User: I want to learn what makes a nanobody better against one target, the NIF system FeS cluster assembly NifU N-terminal domain-containing protein from a Planctomycetota bacterium. Here are the two chains, each numbered sequentially from its first residue rather than by an antibody scheme.
Target sequence: MSILDEHFRNPSNAGVLEDADLRVEVENPVCGDLLRLFIARDEEGLVRDARFQVYGCPAAIGVGSLLTEVVSGKSREEVRELDREKIEAMIGGLPDDKEHAIVLAVDALKQVDGNW
Starting nanobody: QVQLVESGGGLVQPGGSLRLSCAASGFNFDLYHMAWFRQAPGKEREGVSWLDHSGNRPTYVDSVKDRFTISRHNANNTVYLQMNMLKPEDTAIYYCAAKLLRNRGPGEEAYIYWGQGTQVTVSS

In silico complex, binder last:
């Protein structure tokens, strides 16, 4: 079972974060999947908590769940360093159905950095 | 093949310092929380220090707080424990352990990968 399959079947951090101070929304133009990330930062600028909502396929749910776990505890610079190559390594390869999920993850992280 | 290999243990006088290292291989280090546990003779293994995957949120058991510092260097797949002001009560085998991000709790049951341990002896 792939890491995305585990996250799809048992998502972490699904839902809205009421005290979020950073909210981003991205859409995959190929499949129409929508991912929202809600982030709360601590006084030192680290990600204290993260949650997600997805309207879309299992891969998008898996990505949202994985990203909320991965960004937790990271600084802005550390989130910025999560490029496509690192996300691909975390997911464990590139089956065709993972391509749009990786694009969605990269876009979400770019929006997080851009709206920090 | 997953490995965690501890080093840096030894014999030291009370008040001395040691730096433990744990080299990890065979898994994606960035996706794991790391911890140090220790087991003194005749006692149960206990948690000493915990560090999340980011390296930014260390925690410590009260008895070592302000004396020990956990850190990690993800580019080198290594976690460290700097131990200062060592006391005879710190004598133990020290173990490096890893758990998945989603496994909750500070107890050893949450940890899936373990090193073989390194002996620390604090004696005059």
């Amino acid at each position: 079972m792939s890491i995305l399959d585990e996250h799809f079947r048992n998502p972490s951090n699904a839902g809205v974060l009421e005290d979020a101070d950073l909210r981003v929304e991205v859409e995959n133009p190929v499949c129409g999947d929508l991912l929202r990330l809600f982030i709360a930062r601590d006084e030192e600028g680290l990600v204290r908590d993260a949650r997600f909502q997805v309207y879309g396929c299992p891969a998008a749910i898996g990505v949202g769940s994985l990203l909320t776990e991965v960004v937790s505890g990271k600084s802005r610079e550390e989130v910025r360093e999560l490029d496509r190559e690192k996300i691909e390594a975390m997911i464990g390869g590139l089956p065709d159905d993972k391509e749009h999920a990786i694009v969605l993850a990269v876009d979400a992280l770019k929006q997080v950095d851009g709206n920090w | 093949q997953v490995q965690l290999v501890e080093s840096g243990g030894g014999l030291v006088q009370p008040g001395g310092s040691l730096r433990l290292s744990c080299a990890a291989s065979g898994f994606n280090f960035d996706l794991y929380h790391m911890a140090w546990f220790r087991q003194a003779p005749g006692k149960e293994r206990e948690g000493v220090s915990w560090l999340d995957h980011s390296g930014n949120r260390p925690t410590y058991v009260d008895s070592v707080k302000d004396r020990f510092t956990i850190s990690r260097h993800n580019a080198n797949n290594t976690v460290y424990l700097q131990m200062n002001m060592l006391k005879p009560e710190d004598t133990a085998i020290y173990y490096c352990a890893a758990k998945l991000l989603r496994n909750r709790g500070p107890g050893e049951e949450a940890y899936i990968y373990w090193g073989q341990g390194t002996q620390v002896t604090v004696s005059s």
How does this starting design sit?

Advisor: Proteins of this family serve as scaffolds on which iron-sulfur clusters are assembled. Everything we discuss, structures and binding outcomes alike, is computed; nothing was measured at the bench. In the model, all three binder loops touch the target. In CDR1, Leu31 rests against target Met90. In CDR2, the His53 side chain hydrogen-bonds to the backbone of target Val70 and Ser72, and Ser54 and Asn56 each reach the backbone of target Gly73. Asn56 also bonds to target Glu78 and lies against target Leu46, while Arg57 bonds to target Ser72 and covers Gly73. In CDR3, Leu101 sits on target Glu69 and Val70, and Arg102 forms a salt bridge with target Glu69, hydrogen bonds to Asn10 and Ser12, and contact with His7.

User: Take a variant with three substitutions: Leu31→Pro in CDR1, plus Asp52→Thr and His53→Tyr in CDR2. What happens?

Advisor: Predicted binding is sharply reduced, so the starting design remains the working design. The model no longer places the binder reliably, which leaves no new contacts to read. At stake are Leu31's contact with target Met90 and His53's bonds to the backbone of Val70 and Ser72; Asp52 only grazes target Ser72 and Gly73. With three changes at once, none can be blamed yet.

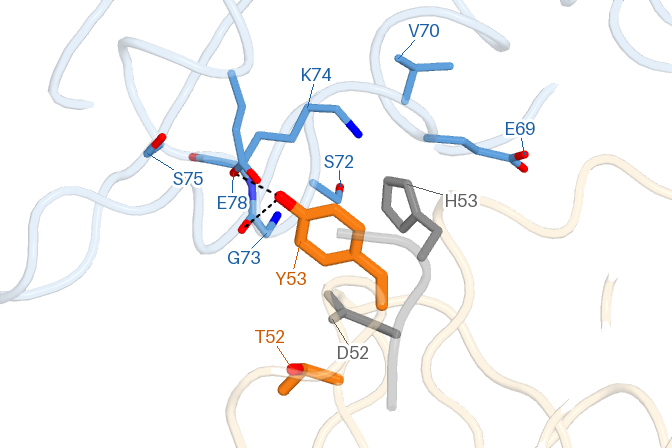
His53→Tyr and Asp52→Thr in close-up, old side chains gray, new ones orange, and target residues including Val70, Ser72 and Gly73 in blue. Here and below, any dashes link polar atoms that lie close in one sampled model; the text goes by what most predictions agree on, which may be fewer bonds.

User: What about Leu31→Pro alone?

Advisor: Computed binding again goes down by a large margin, and the substitution is dropped. Leu31 offers a greasy side chain to target Met90, and with proline there the model loses its dependable placement. Proline is smaller and stiffens the backbone, which may be what CDR1 cannot tolerate. This single change is enough to account for the previous loss, though it doesn't clear the other two substitutions.

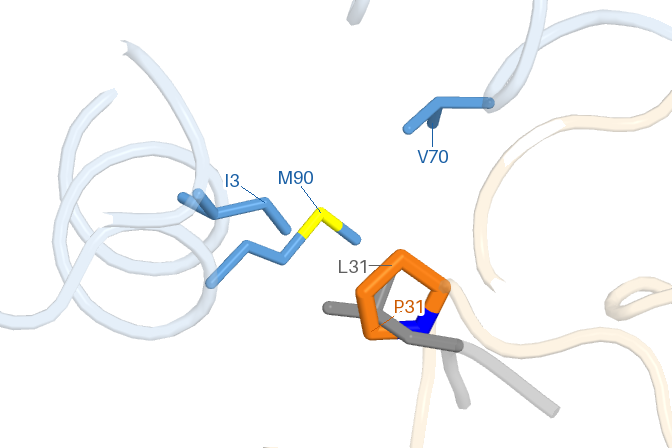
Leu31→Pro in close-up, with target Ile3, Val70 and Met90.

User: Now a pair on the working design: Asn28→Val in CDR1 and His53→Tyr in CDR2.

Advisor: Predicted binding is much reduced, and the working design stands. Before the change, Asn28 makes only slight contact with target Ala89 and Met90, whereas His53 holds the backbone of target Val70 and Ser72. Afterwards neither position has a pose worth trusting. Losing histidine's bonds is a plausible cause, but the pair doesn't separate the two effects.

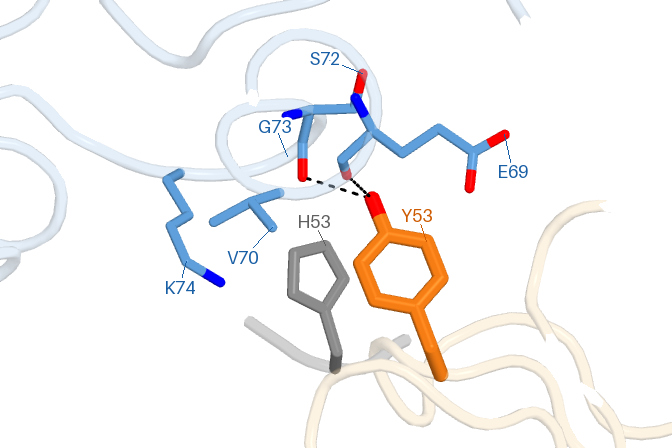
His53→Tyr in close-up, with target Glu69, Val70, Ser72, Gly73 and Lys74.

User: Back at position 31, how does Leu31→Tyr do?

Advisor: Predicted binding is reduced, though less drastically than with proline, and leucine stays. On paper the contacts look richer: Tyr31 still touches target Met90, adds Leu66, and hydrogen-bonds to target His7, while the binder's Arg102 gains contact with target Glu69. The contact list therefore doesn't explain the loss. It is a useful warning that more contacts need not mean a better prediction.

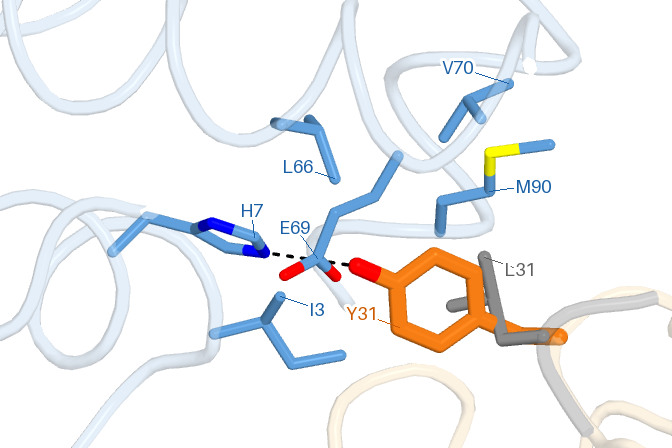
Leu31→Tyr in close-up, with target His7, Leu66 and Met90 among the residues drawn.

User: In CDR3, what does Arg102→Leu do?

Advisor: Computed binding drops steeply, and Arg102 is retained. This arginine pairs with target Glu69, bonds to Ser12 and to the backbone of Asn10, and lies against His7. Leucine has neither the charge nor the hydrogen-bonding groups to replace any of the polar links, which probably explains why the model can't settle on a pose.

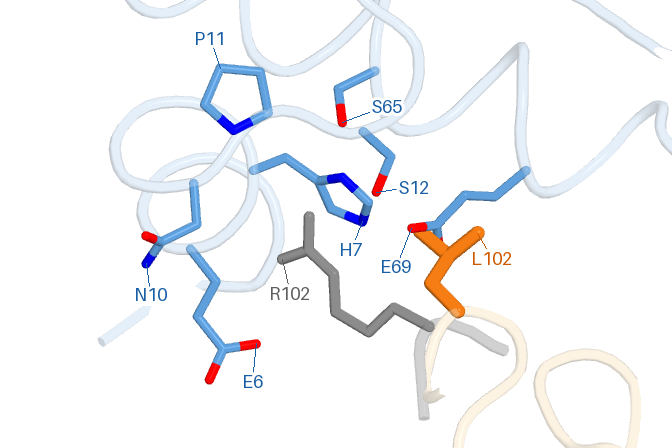
Arg102→Leu, laid onto the earlier design's pose, with target His7, Asn10, Ser12 and Glu69 among the residues drawn.

User: Next door, Leu100→Arg?

Advisor: Predicted binding is improved, and Arg100 becomes part of the working design. Leu100 has no lasting contact with the target, while Arg100 forms a salt bridge with target Glu6. Opposite charges meeting there is the likely reason. Elsewhere, His53 picks up a bond to the backbone of target Glu69, and Arg102 now also lies against that residue.

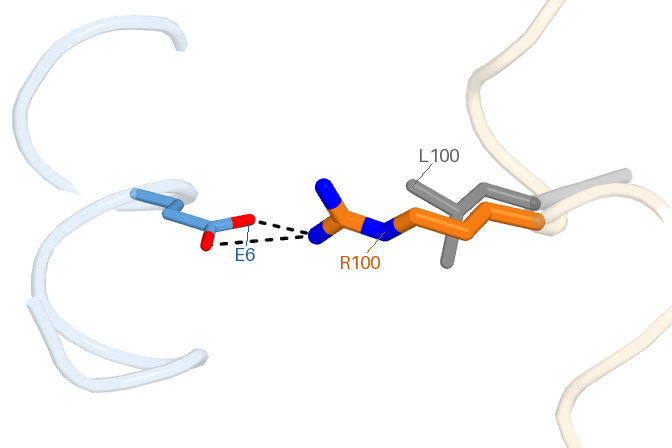
Leu100→Arg in close-up, with target Glu6.

User: With Arg100 in place, what does Ser54→Thr in CDR2 do?

Advisor: Computed binding goes up, so Thr54 is carried forward too. Its listed contacts match those of serine: a hydrogen bond to the backbone of target Gly73, and packing against Gly73 and Lys74. Meanwhile His53 loses its bonds to the backbone of Glu69 and Ser72, keeping the one to Val70. The contacts don't account for the gain; threonine's additional methyl group may help, but that is a guess.

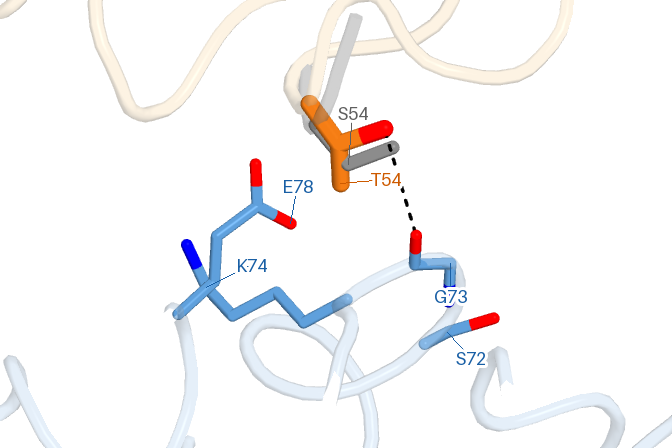
Ser54→Thr in close-up, with target Ser72, Gly73, Lys74 and Glu78.

User: Would Arg100→Lys, which keeps the positive charge, change anything?

Advisor: Predicted binding is essentially unchanged, and the working design keeps Arg100. The arginine's salt bridge with target Glu6 fades to a glancing contact with lysine. Since the result holds anyway, a positive charge near Glu6 may matter more than a well-formed bridge.

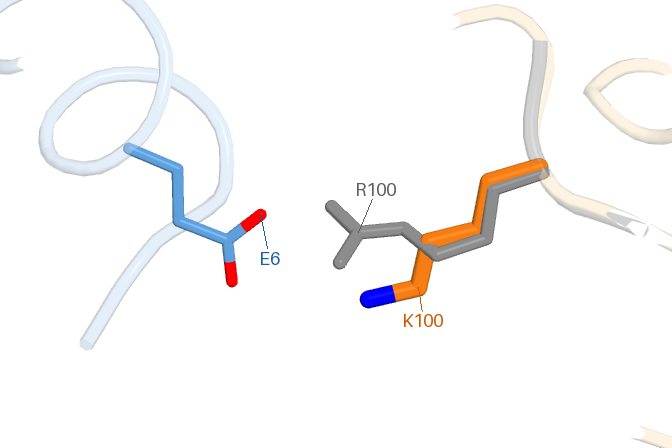
Arg100→Lys in close-up, with target Glu6.

User: And Asn28→Val, this time without any change at His53?

Advisor: Predicted binding stays level, so Asn28 remains. In the present working design, Asn28 hydrogen-bonds to the backbone of target Ala89; Val28 gives that up and rests on target Met90 instead. His53 and Arg57 both gain bonds to the backbone of target Ser72. One polar contact traded for a greasy one seems to balance out. This also shifts suspicion for the earlier paired loss toward His53→Tyr, although the background has changed since then.

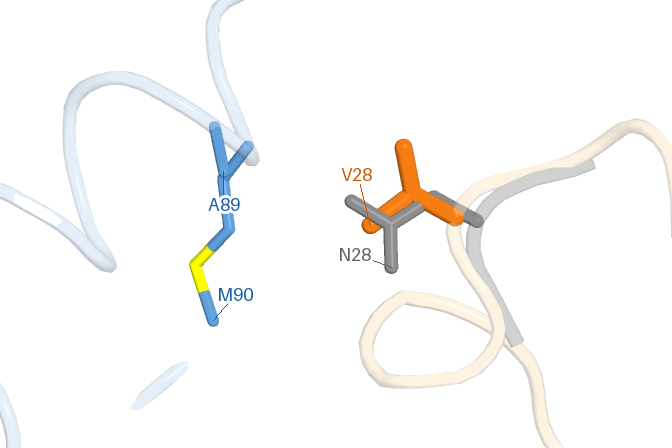
Asn28→Val in close-up, with target Ala89 and Met90.

User: Consider two CDR2 substitutions together: Thr54→Ser, which restores the original residue, and Asn56→His.

Advisor: Predicted binding is reduced, and both Thr54 and Asn56 stay. Ser54 retains the contacts of threonine. His56 keeps target Leu46 and the bond to Glu78 but loses asparagine's bond to the backbone of target Gly73. His53 regains its bond to the backbone of Ser72, which doesn't rescue the variant. The lost Gly73 bond may contribute, as may the return to serine; the pair leaves that open.

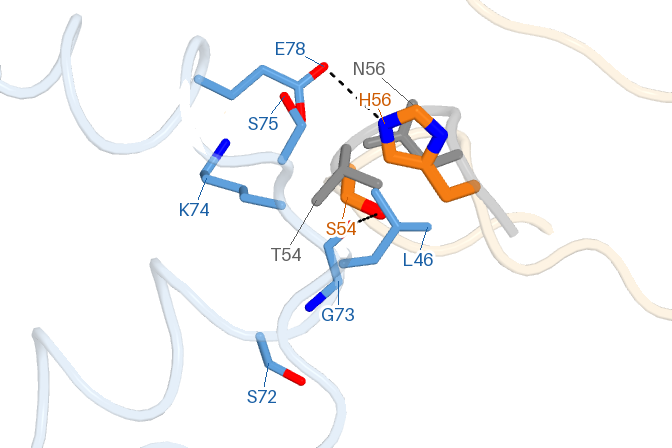
Thr54→Ser and Asn56→His in close-up, with target Leu46, Gly73, Lys74 and Glu78 among the residues drawn.

User: What if three arginines change at once: Arg57→Lys, Arg100→Lys and Arg102→Tyr?

Advisor: Computed binding falls a long way, and all three arginines are kept. Arg57 bonds to target Ser72 and covers Gly73; Arg102 links to target Glu69, His7, Ser12 and the backbone of Asn10. None of this survives in a pose that can be relied on. Arg100→Lys was neutral by itself, so the trouble more likely lies with one or both of the others. Tyrosine at 102 would lack the positive charge facing Glu69.

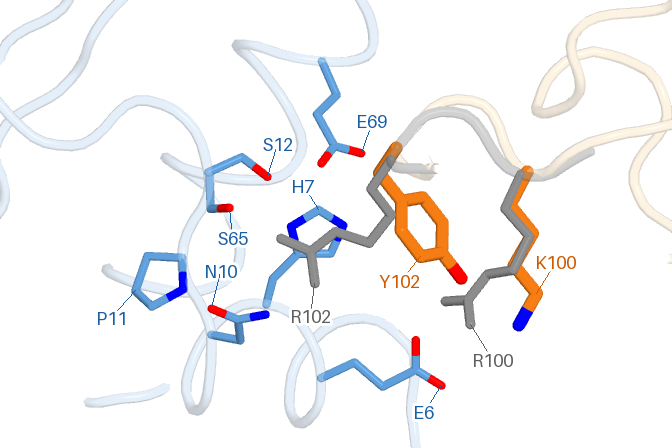
Arg102→Tyr and Arg100→Lys, laid onto the earlier design's pose, with target Glu6, His7, Ser12 and Glu69 among the residues drawn.

User: How does the working design respond to Leu101→Tyr in CDR3?

Advisor: Predicted binding is heavily reduced, so Leu101 stays. Leucine packs against target Glu69 and Val70, and with tyrosine the model finds no secure arrangement. The bulkier, more polar ring may not suit this spot.

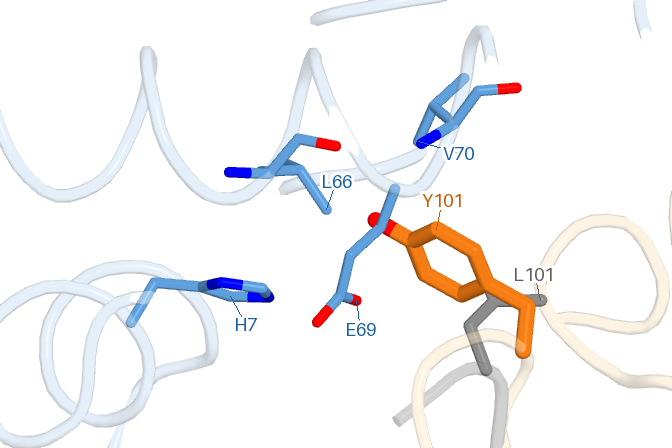
Leu101→Tyr, laid onto the earlier design's pose, with target His7, Leu66, Glu69 and Val70.

User: At position 28, what about a large aromatic, Asn28→Trp?

Advisor: Predicted binding is greatly reduced, and Asn28 is kept. Here the model does still show a contact: Trp28 lies against target Ala89, in place of asparagine's hydrogen bond to that residue's backbone. Unlike valine, it isn't listed as touching Met90. Tryptophan's size may be the problem, but the contacts alone don't explain so large a drop.

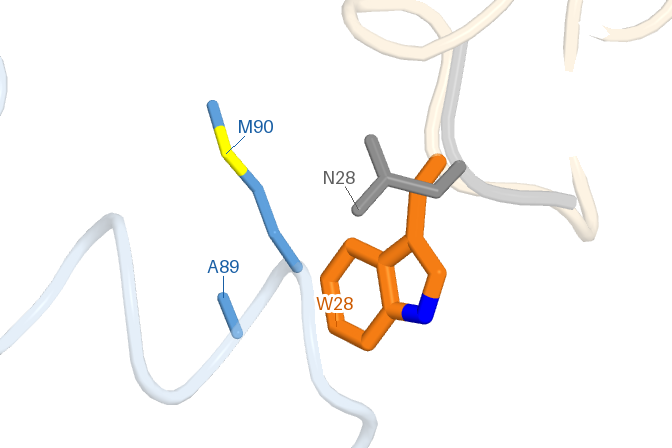
Asn28→Trp in close-up, with target Ala89 and Met90.

User: Another triple: His53→Leu in CDR2, with Leu101→Asp and Arg102→Phe in CDR3.

Advisor: Computed binding goes down by a wide margin, leaving the working design as it was. The substitutions replace His53, which bonds to the backbone of target Val70; Leu101, which packs on Glu69 and Val70; and Arg102, with its salt bridge to Glu69. Aspartate would also put a negative charge near the negative Glu69, a probable clash of like charges. The model gives no firm pose, and the three effects can't be told apart.

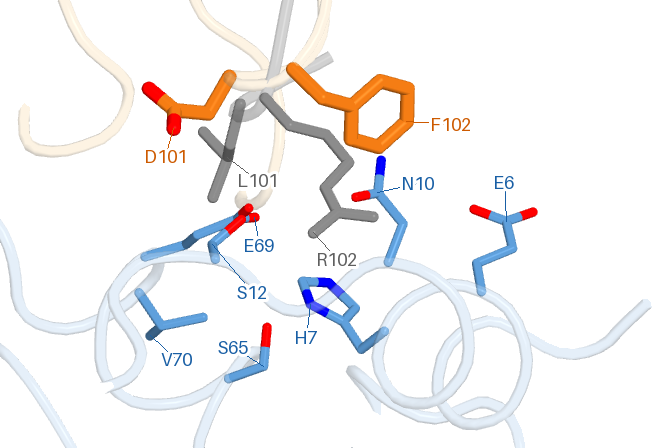
Arg102→Phe and Leu101→Asp, laid onto the earlier design's pose, with target His7, Ser12, Glu69 and Val70 among the residues drawn.

User: And Leu101→Phe, which is aromatic but not polar?

Advisor: Predicted binding again drops severely, and leucine holds its place. Its packing on target Glu69 and Val70 has no reliable counterpart in the phenylalanine model. As tyrosine fails here too, the shared bulky ring looks a likelier culprit than polarity.

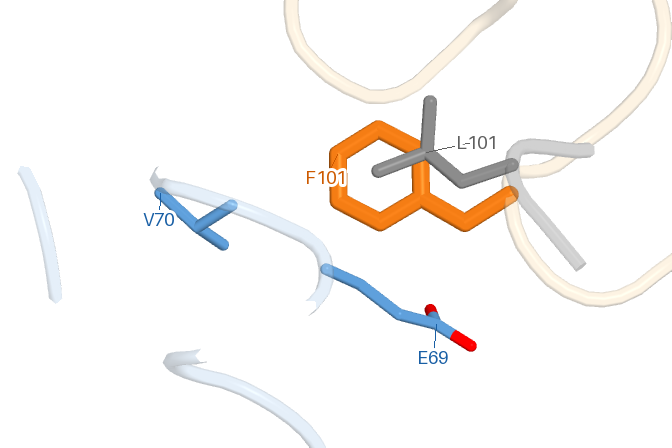
Leu101→Phe in close-up, with target Glu69 and Val70.

User: What does Arg57→Gly do in CDR2?

Advisor: Computed binding is very much lower, so Arg57 remains. Glycine has no side chain with which to bond to target Ser72 or cover Gly73, and the predicted placement becomes unreliable. Losing those contacts is the simplest explanation.

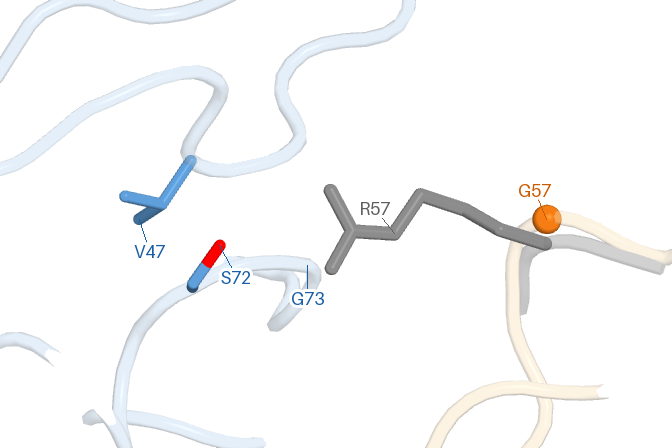
Arg57→Gly, laid onto the earlier design's pose, with target Val47, Ser72 and Gly73.

User: Now Asn28→Tyr in CDR1 together with Arg104→Lys in CDR3.

Advisor: Predicted binding is improved, and both substitutions enter the working design. Tyr28 packs on target Ala89 and Met90, replacing asparagine's bond to the Ala89 backbone. Residue 104 has no steady target contact before or after. His53 and Arg57 each gain a bond to the backbone of target Ser72. Tyr28's broader contact is a reasonable candidate for the gain, but the two changes were never separated.

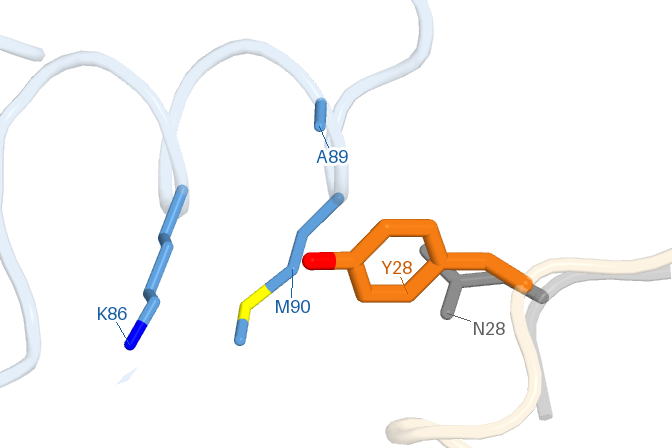
Asn28→Tyr in close-up, with target Lys86, Ala89 and Met90.

User: On that design, try Asp30→Glu in CDR1 with Leu101→Ile and Gly105→Asp in CDR3.

Advisor: Computed binding goes up, and all three are adopted. Ile101 keeps leucine's packing on target Glu69 and Val70, as might be expected from a side chain of similar size and greasiness. Residues 30 and 105 have no steady target contact in either version. His53 additionally packs on target Val70. The contacts give little basis for dividing the credit among the three.

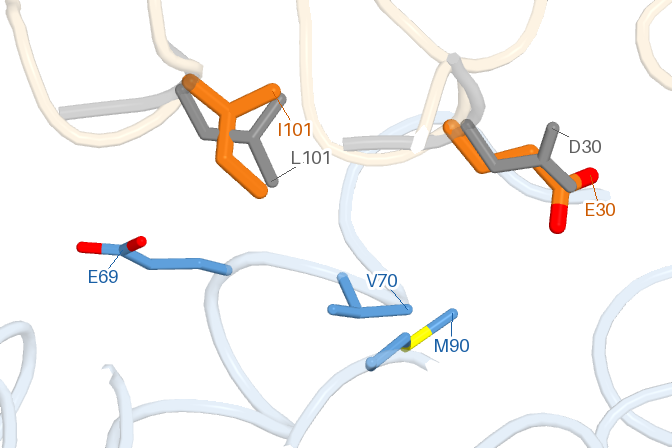
Leu101→Ile and Asp30→Glu in close-up, with target Glu69, Val70 and Met90.

User: So which design is the best overall, and how far has it come?

Advisor: It is this latest working design, with predicted binding far improved over the start. It carries Asn28→Tyr, Asp30→Glu, Ser54→Thr, Leu100→Arg, Leu101→Ile, Arg104→Lys and Gly105→Asp.
Best design: QVQLVESGGGLVQPGGSLRLSCAASGFYFELYHMAWFRQAPGKEREGVSWLDHTGNRPTYVDSVKDRFTISRHNANNTVYLQMNMLKPEDTAIYYCAAKRIRNKDPGEEAYIYWGQGTQVTVSS

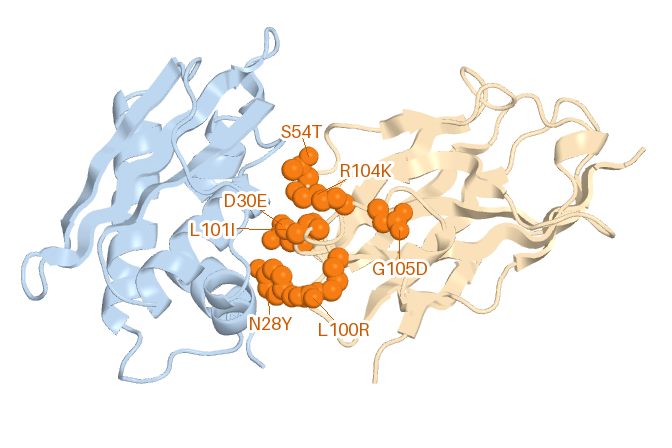
The whole final complex, target pale blue and nanobody pale orange, with the side chains that differ from the start shown as orange spheres.

User: What, then, does this target want from a binder?

Advisor: The predictions favor a positive, hydrogen-bonding anchor at binder position 102: arginine meets target Glu69, Ser12 and the Asn10 backbone, and every variant that removes it collapses. Position 100 favors a positive charge near target Glu6, with arginine and lysine about equal. Between them, position 101 favors a compact greasy residue, leucine or isoleucine, against target Glu69 and Val70; aromatic rings there are best avoided.

In CDR2, the predictions favor keeping Arg57 over target Ser72 and Gly73, since glycine fails outright and lysine was seen only in a failing triple. His53 is worth keeping for its bonds to the target backbone around Glu69 to Ser72, though its replacements were always tested in company. Threonine is favored over serine at 54, for reasons the contacts don't show, and Asn56 looks sensible for reaching both Gly73 and Glu78.

In CDR1, Leu31 suits target Met90; proline is strongly disfavored and tyrosine less so. Position 28 tolerates asparagine or valine, probably benefits from tyrosine, and rejects tryptophan. The changes at 30, 104 and 105 came along with improvements, but their own worth remains unknown. Whether any of these designs truly binds is a question only experiment can settle.